Sequence edits to a nanobody against a Planctomycetales leucine-rich repeat protein

The target is a Planctomycetales protein annotated as Leucine Rich repeats (2 copies), possibly a single domain of it.

Target sequence: MKRILVASGLCFCPLLLSSCTDTPLPKATSFRQQLERVRAGETSEIIVGGEAITDDEFVLLAGIETLQKLDVANLQATADGLKHLASAENLEHVVFGGPSVDDAALEQLSRCSNLRVVNLPDATFSNEGLRHLTELSNLALLRFHSKNVSNAGMQHIAEMKSVRFLHLIGVPITDDGLRVLETMTQLESFYIDDGLTTDDGIERLWKAIPGLHIHVNQEHSDRDPNRHPH

Starting nanobody, numbered sequentially along the chain: QVQLQESGGGLVQPGGSLRLSCAASGRISSTDAMSWFRQAPGKEREFVATASWNGGRTFYADSVQGRFTVSRDNAKNTVYLQMNSLKPEDTAVYYCAIGLLDADGVYPLYWGQGTQVTVSS

Co-folded model of the target and the binder:
């Protein structure tokens, strides 16, 4: 059964299946090749997929102020490498995937004060680690997966008053966790899958936040009141 | 902070063409996208097309693919929507938006006031 995300008055975008499929995919370029383009002023983004990115690559970011997006699907860096992100003063968007994304990684991300988008698939950070992200006053989109985040972590998320789009993927929260989020009256979109919530909890959250659009993964919950047919 | 003004809407016959413009004032990040959405009477607002600022990539809803073209002029902070082969089903208020672009979608932060497009014989 196909999951479809729809947000009234907000973006739902099938960009992953767009007309770009008629264009041959570019040859995969390495982190270091993309970094040279950033140094040359040709781009402000680095996007790498399967390449393992370690502290050796992150040290090369020292002094790179023009970087605005860093998307690393296979992160294998530690806090020692990640501390070099502090020199990327214009960094607005990160996607860091994998188990290296722990509490220490979040502490380093908290130093990137211009972040607007944080997307952390397959991460391992805890409820306590989430506290670091409360320092990001420009954060608008927070998307993450961590099995180590529960209801207690929702207290930290509720402090993030700049967040308008929240996506919890495989985060084991219950209706008690949803109740904590009710104070985020600025939320415009909430996505959750693989949670432990009920229809009543989802409905309560939806009623508590005017204009909120909620999307729930159908395979793990059948309770999104705005879910469209499959 | 950012203000958007659409123009170019109007009445057109089926099969006709229109070109919408959206001018932005204020700061636009190179990681942002400018997008077009539309809302037909009695329906929810839906995505139409987007253009990324930084890479020139464009994305289209299936219902408009091949008929609509989005383009941008970064010097003028303006995005355009060229709409060809218009159908009655394209009748809607068209909105410009600037927002975040991530791998899973476009997330509007700022909206224009909208411009009416009516396709009627």
């Amino acid at each position: 059964m196909k999951r479809i995300l729809v947000a009234s008055g907000l973006c739902f975008c099938p960009l992953l299946l767009s007309s770009c499929t008629d264009t041959p995919l570019p040859k995969a370029t390495s982190f270091r090749q993309q970094l040279e383009r950033v140094r040359a002023g040709e781009t402000s983004e680095i996007i790498v997929g399967g390449e393992a990115i370690t502290d050796d690559e992150f040290v090369l970011l020292a002094g790179i102020e023009t970087l605005q997006k860093l998307d690393v699907a296979n992160l294998q860096a530690t806090a020692d490498g990640l501390k070099h992100l502090a020199s990327a003063e214009n960094l607005e968007h990160v996607v860091f995937g994998g188990p290296s994304v722990d509490d220490a990684a979040l502490e380093q991300l908290s130093r990137c004060s211009n972040l607007r988008v944080v997307n952390l698939p397959d991460a391992t950070f805890s409820n306590e680690g989430l506290r670091h992200l409360t320092e990001l006053s420009n954060l608008a989109l927070l998307r993450f997966h961590s099995k180590n985040v529960s209801n207690a972590g929702m207290q930290h998320i509720a402090e993030m008053k700049s967040v308008r789009f929240l996506h919890l993927i495989g985060v084991p929260i219950t209706d008690d966790g949803l109740r904590v989020l009710e104070t985020m009256t600025q939320l415009e979109s909430f996505y959750i899958d693989d949670g432990l919530t009920t229809d009543d909890g989802i409905e309560r959250l939806w009623k508590a936040i005017p204009g909120l659009h909620i999307h729930v993964n159908q395979e793990h919950s059948d309770r999104d009141p705005n879910r469209h047919p499959h | 902070q950012v203000q958007l003004q659409e123009s170019g809407g109007g009445l057109v016959q089926p099969g006709g063409s229109l070109r919408l413009s959206c001018a932005a004032s204020g700061r636009i990040s190179s990681t942002d996208a400018m997008s077009w959405f539309r809302q037909a009477p009695g329906k929810e607002r839906e995505f139409v097309a987007t253009a990324s600022w930084n890479g020139g990539r464009t994305f289209y809803a299936d219902s408009v693919q091949g008929r609509f073209t989005v383009s941008r002029d970064n010097a003028k902070n303006t995005v355009y929507l060229q709409m060809n082969s218009l159908k009655p089903e394209d009748t809607a208020v068209y909105y410009c938006a600037i927002g975040l672009l991530d791998a899973d979608g476009v997330y509007p932060l700022y909206w224009g006031q909208g411009t009416q497009v009516t396709v009627s014989s």

All structures and binding outcomes here are computed predictions, not experimental measurements.

1. The first candidate, F59L, shrinks a CDR2 phenylalanine that rests against the target's Leu15 and Cys20. On this prediction, the edit would leave binding about the same. The pose shifts, and Leu59 finds no lasting partner, while the binder's Ser29 gains a hydrogen bond to target Arg116. The ring's packing seems dispensable or easily offset. The starting nanobody remains the template, the design on which the next edit is made.

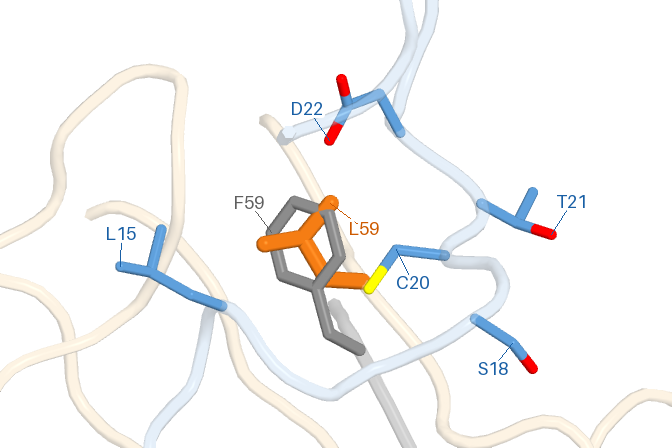
F59L beside target Leu15 and Cys20, with the old side chain in gray, the new one in orange and target residues in blue. The close-ups each come from a single predicted structure, whose polar contacts are dashed; some don't hold up in repeat predictions, and the text doesn't count them.

2. G105E puts an acidic side chain on a CDR3 glycine that only grazes target Leu15. Once it is introduced, the nanobody becomes a tighter binder in the prediction. Glu105 merely brushes target Ile4, Arg143 and His167, but the pose moves: the binder's Asp102 now packs against Val117 and Asn119, while its Asp104 loses a salt bridge to Arg143. The benefit may come from reseating the loop more than from any direct contact. G105E joins the template.

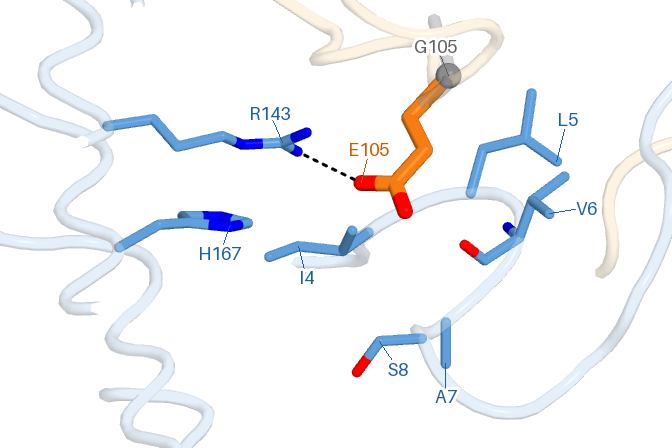
G105E with target Ile4, Arg143 and His167.

3. Y107T replaces a CDR3 tyrosine that lies against target Leu141, Phe165 and His167 and hydrogen-bonds to that histidine. The prediction marks this candidate as probably a far worse binder. Thr107 reaches only Phe165. Threonine still offers a hydroxyl, but it is probably too short to cover this largely hydrophobic patch as an aromatic ring does. The template keeps Tyr107.

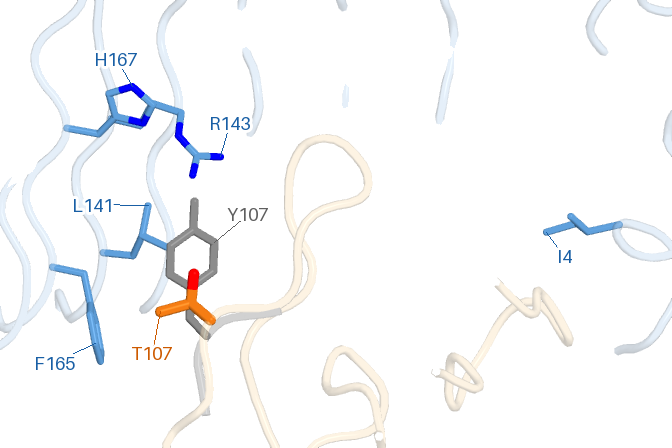
Y107T with target Leu141, Phe165 and His167.

4. V106I slightly enlarges a CDR3 valine that has no stable target contact in the template. The V106I variant is predicted to keep roughly the same affinity. Although the pose shifts, isoleucine finds no steady partner either, so the extra carbon apparently has nothing to add. The edit is not carried forward.

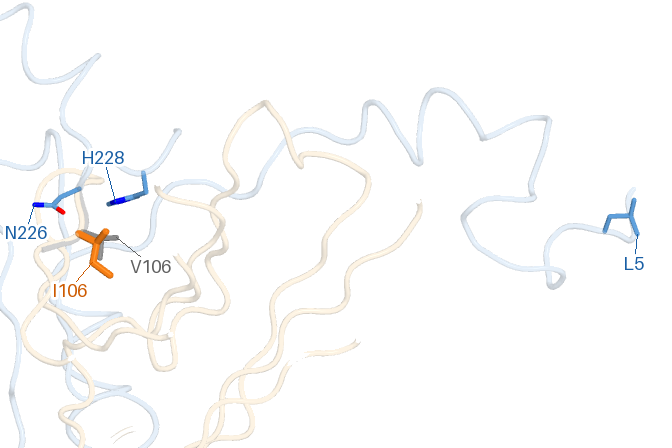
V106I with target Leu5, Asn226 and His228.

5. P108M swaps in methionine for a CDR3 proline in glancing contact with target Arg164, Phe165 and Glu188. As modelled, the edit would make binding weaker. Met108 skims the same residues and Ser8, while its binder neighbour Tyr107 loses both its packing and its hydrogen bond with target His167. Proline restricts the backbone, so it may serve to hold that tyrosine in place. Pro108 stays.

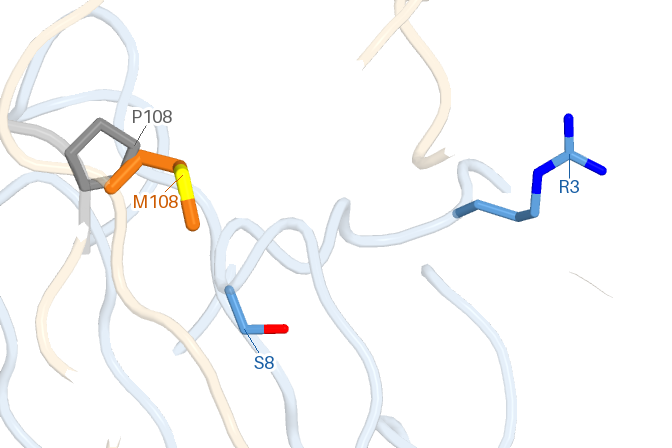
P108M with target Arg3 and Ser8.

6. T31K changes a CDR1 threonine that sits against target Gln68 and hydrogen-bonds to Glu92. With lysine in place, the nanobody is expected to become a much weaker binder. Lys31 gives up the Glu92 bond but forms a salt bridge with target Glu45 and a hydrogen bond to Ser44. Over in CDR3, Asp102 stops packing against target Asn119, and Tyr107 loses its hydrogen bond to His167. The new polar contacts may not repay the cost of partly burying a charge and disturbing CDR3. The template is unchanged.

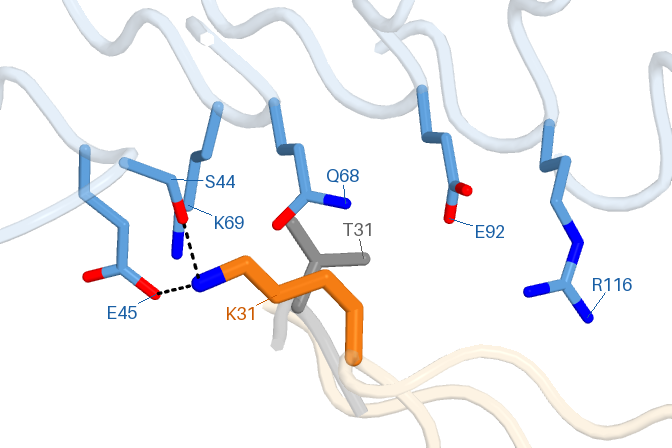
T31K with target Ser44, Glu45, Gln68, Lys69 and Glu92.

7. S30F puts an aromatic ring in place of a CDR1 serine that hydrogen-bonds to target Ser44 and Gln68. The computed verdict is that this is probably a neutral change. Phe30 loses those bonds and leans on Gln68 instead. Either the packing compensates, or the bonds were worth little in competition with water. The template retains Ser30.

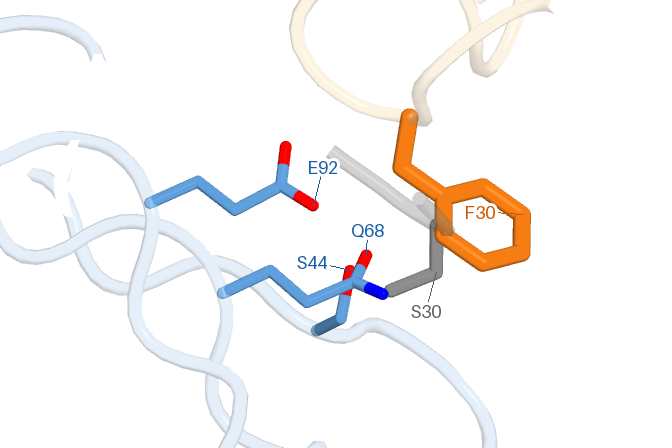
S30F with target Ser44, Gln68 and Glu92.

8. T31I returns to the CDR1 threonine that touches target Gln68 and hydrogen-bonds to Glu92. The T31I variant gains predicted affinity. Isoleucine cannot make that hydrogen bond, but it nestles among target Glu45, Gln68, Lys69, Glu92 and His93, and the binder's Ser29 picks up a hydrogen bond to Gln68. These target residues are polar, yet their carbon stems and the histidine ring probably form a good seat for a branched, nonpolar side chain. The template now carries T31I/G105E.

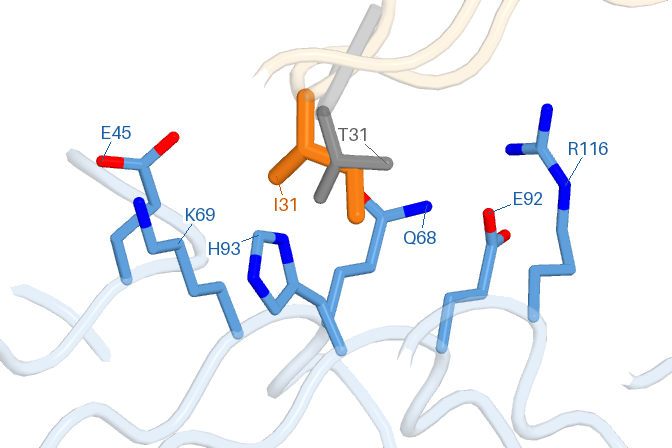
T31I with target Glu45, Gln68, Lys69, Glu92 and His93.

9. D102N removes the charge from a CDR3 aspartate that hydrogen-bonds to target His93 and Asn119 and packs against them, Val117 and Leu141. On this prediction, the edit would make binding much weaker. Asn102 keeps the hydrogen bonds but loses the packing with Val117 and Asn119. That modest change hardly explains so large a drop. The negative charge itself may matter, perhaps because target Arg143 is nearby. Asp102 stays.

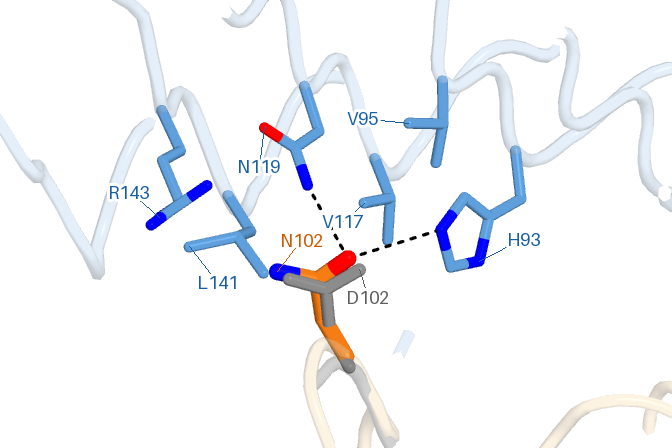
D102N with target His93, Val117, Asn119 and Arg143, the old binder overlaid on the new pose.

10. R27G strips the side chain from a CDR1 arginine that forms a salt bridge with target Glu92. After this edit, the modelled nanobody is neither a clearly tighter nor a clearly weaker binder. Gly27 makes no lasting contact, and the binder's Asn54 moves its hydrogen bond from target Glu45 to Ser44. The salt bridge appears to contribute little, as is common for ion pairs exposed to water. The edit is not kept.

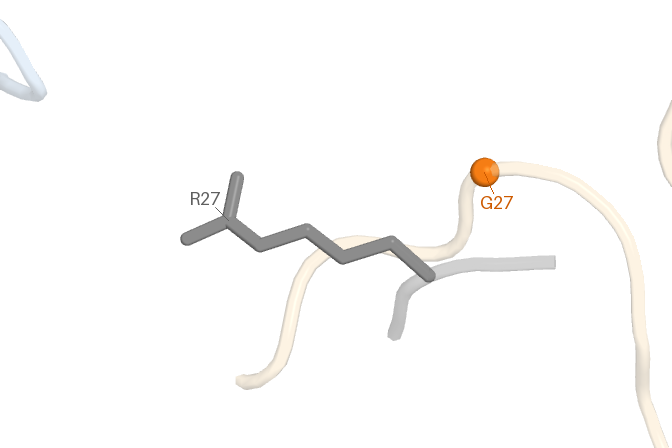
R27G, the old binder overlaid on the new pose, with no target residue near enough to draw.

11. S29N lengthens a CDR1 serine that hydrogen-bonds to target Gln68 and Glu92. The prediction points to a probably worse binder. Asn29 holds on to Glu92 but lets go of Gln68. A small hydroxyl may fit between these partners in a way the larger amide cannot. The template keeps Ser29.

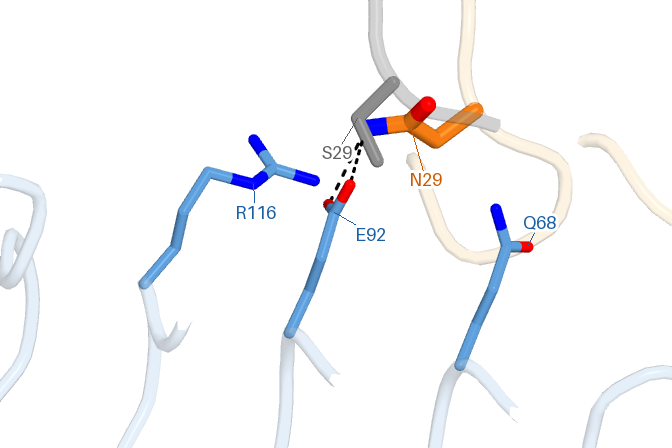
S29N with target Gln68, Glu92 and Arg116.

12. Y107R puts arginine in place of the CDR3 tyrosine that covers target Leu141, Phe165 and His167 and hydrogen-bonds to the last. The Y107R variant is predicted to lose a great deal of affinity. No reliable pose emerges, so its contacts cannot be described. A flexible, charged side chain is plausibly a poor match for this patch, and together with Y107T the result suggests a need for the ring. Tyr107 stays.

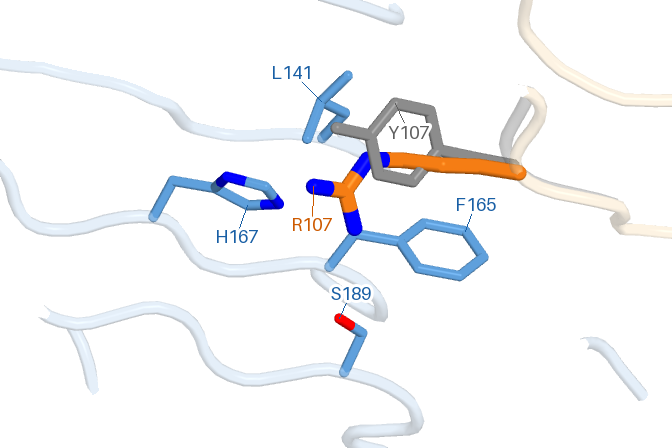
Y107R with target Leu141, Phe165 and His167, the variant overlaid on the earlier design's pose.

13. S30R brings a long, positive side chain to the CDR1 position where serine hydrogen-bonds to target Ser44 and Gln68. As computed, the edit would make binding weaker. Arg30 forms a salt bridge with target Glu45 and lies along Gln68 and Glu92. Its binder neighbours lose contacts, however: Arg27 with Glu92, Ser29 with Gln68 and Ile31 with Glu45. Since phenylalanine is tolerated here, this disruption is a likelier cause than size alone or the loss of serine's bonds. The edit is dropped.

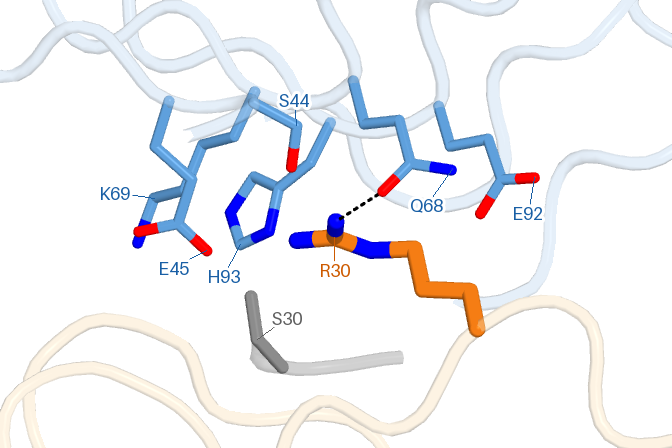
S30R with target Ser44, Glu45, Gln68 and Glu92, the old binder overlaid on the new pose.

14. S29T adds a methyl group to the CDR1 serine that links target Gln68 and Glu92. Once it is introduced, the nanobody is predicted to become a weaker binder. Thr29 hydrogen-bonds to Glu92 and presses against it but, like asparagine, loses the bond to Gln68. The binder's Ile31 also trades contact with target Glu45 for Arg116. Even a little extra bulk here seems to unsettle the loop's fit, and Ser29 stays.

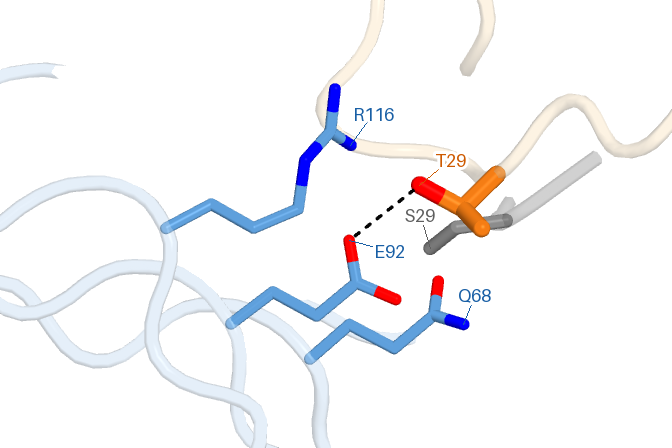
S29T with target Gln68, Glu92 and Arg116.

15. L100F enlarges a CDR3 leucine that rests on target Val117. The computed result is probably a worse binder. Phe100 spreads over target Arg116, Val117, Ala140, Leu141 and Phe165, but CDR1 loses the same contacts as it does with S30R. The ring may gain its local packing by pushing the nanobody out of a better overall position. The template keeps Leu100.

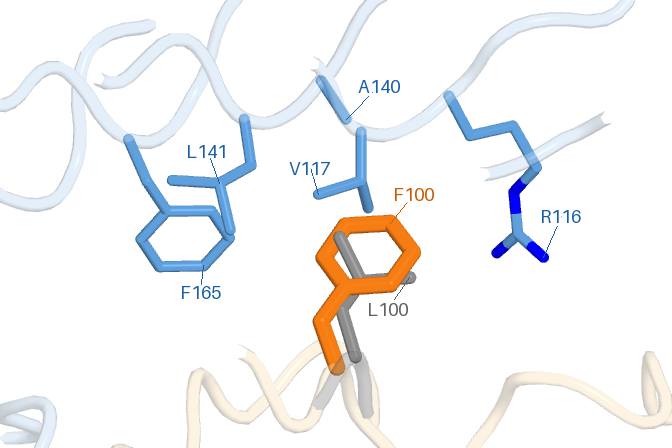
L100F with target Arg116, Val117, Ala140, Leu141 and Phe165, the old binder overlaid on the new pose.

16. L100Y replaces the same leucine, in contact with target Val117, with tyrosine. The L100Y variant loses affinity in the prediction. Tyr100 hydrogen-bonds to target Arg116 and packs against it, Val117, Ala140 and Leu141. Again the binder's Ser29 parts from Gln68 and its Ile31 from Glu45, which suggests that either aromatic ring gains contacts at CDR1's expense. The edit is not adopted.

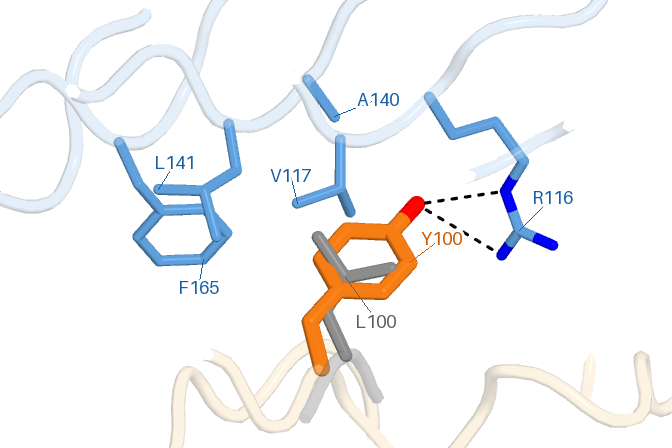
L100Y with target Arg116, Val117, Ala140 and Leu141.

The best design overall is T31I/G105E, which has a confidently modelled interface and is predicted to bind far better than the starting nanobody.

Final sequence: QVQLQESGGGLVQPGGSLRLSCAASGRISSIDAMSWFRQAPGKEREFVATASWNGGRTFYADSVQGRFTVSRDNAKNTVYLQMNSLKPEDTAVYYCAIGLLDADEVYPLYWGQGTQVTVSS

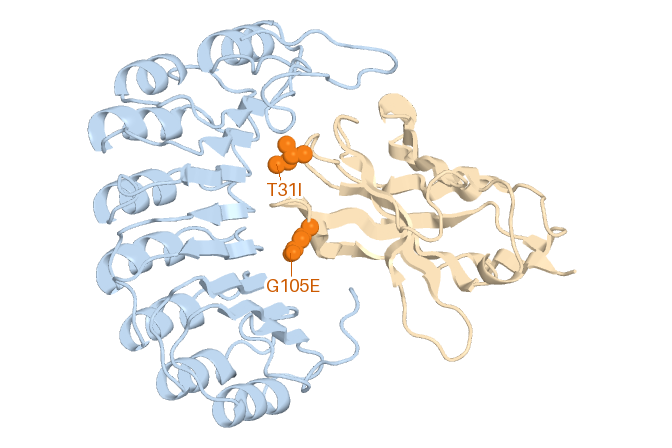
The final complex, with the target in pale blue, the binder in pale orange and the T31I/G105E side chains as orange spheres.

The predictions favor a binder that engages this target's strands and adjoining loops mainly through CDR3 and CDR1. In CDR3, they favor a negatively charged aspartate at 102, bonded to target His93 and Asn119, and an aromatic tyrosine at 107, covering target Leu141, Phe165 and His167. Glutamate at 105 and proline at 108 appear to help indirectly, probably by positioning those residues. The binder's Leu109 contacts target Arg164 and Phe165, and its CDR2 Asn54 bonds to Glu45, though neither position is tested.

In CDR1, the predictions favor a branched, nonpolar isoleucine at 31 and a small serine at 29 that reaches both Gln68 and Glu92 on the target. Binder positions 27, 59 and 106 tolerate the edits tried, and 30 accepts phenylalanine.

The changes to avoid, on these predictions, are neutralizing Asp102, removing the ring at 107, replacing Pro108 with a flexible residue, enlarging Ser29, placing long positive side chains at 30 or 31, and swapping Leu100 for an aromatic. Several of these add contacts locally while costing others elsewhere, so an edit is best judged by how both loops sit afterwards.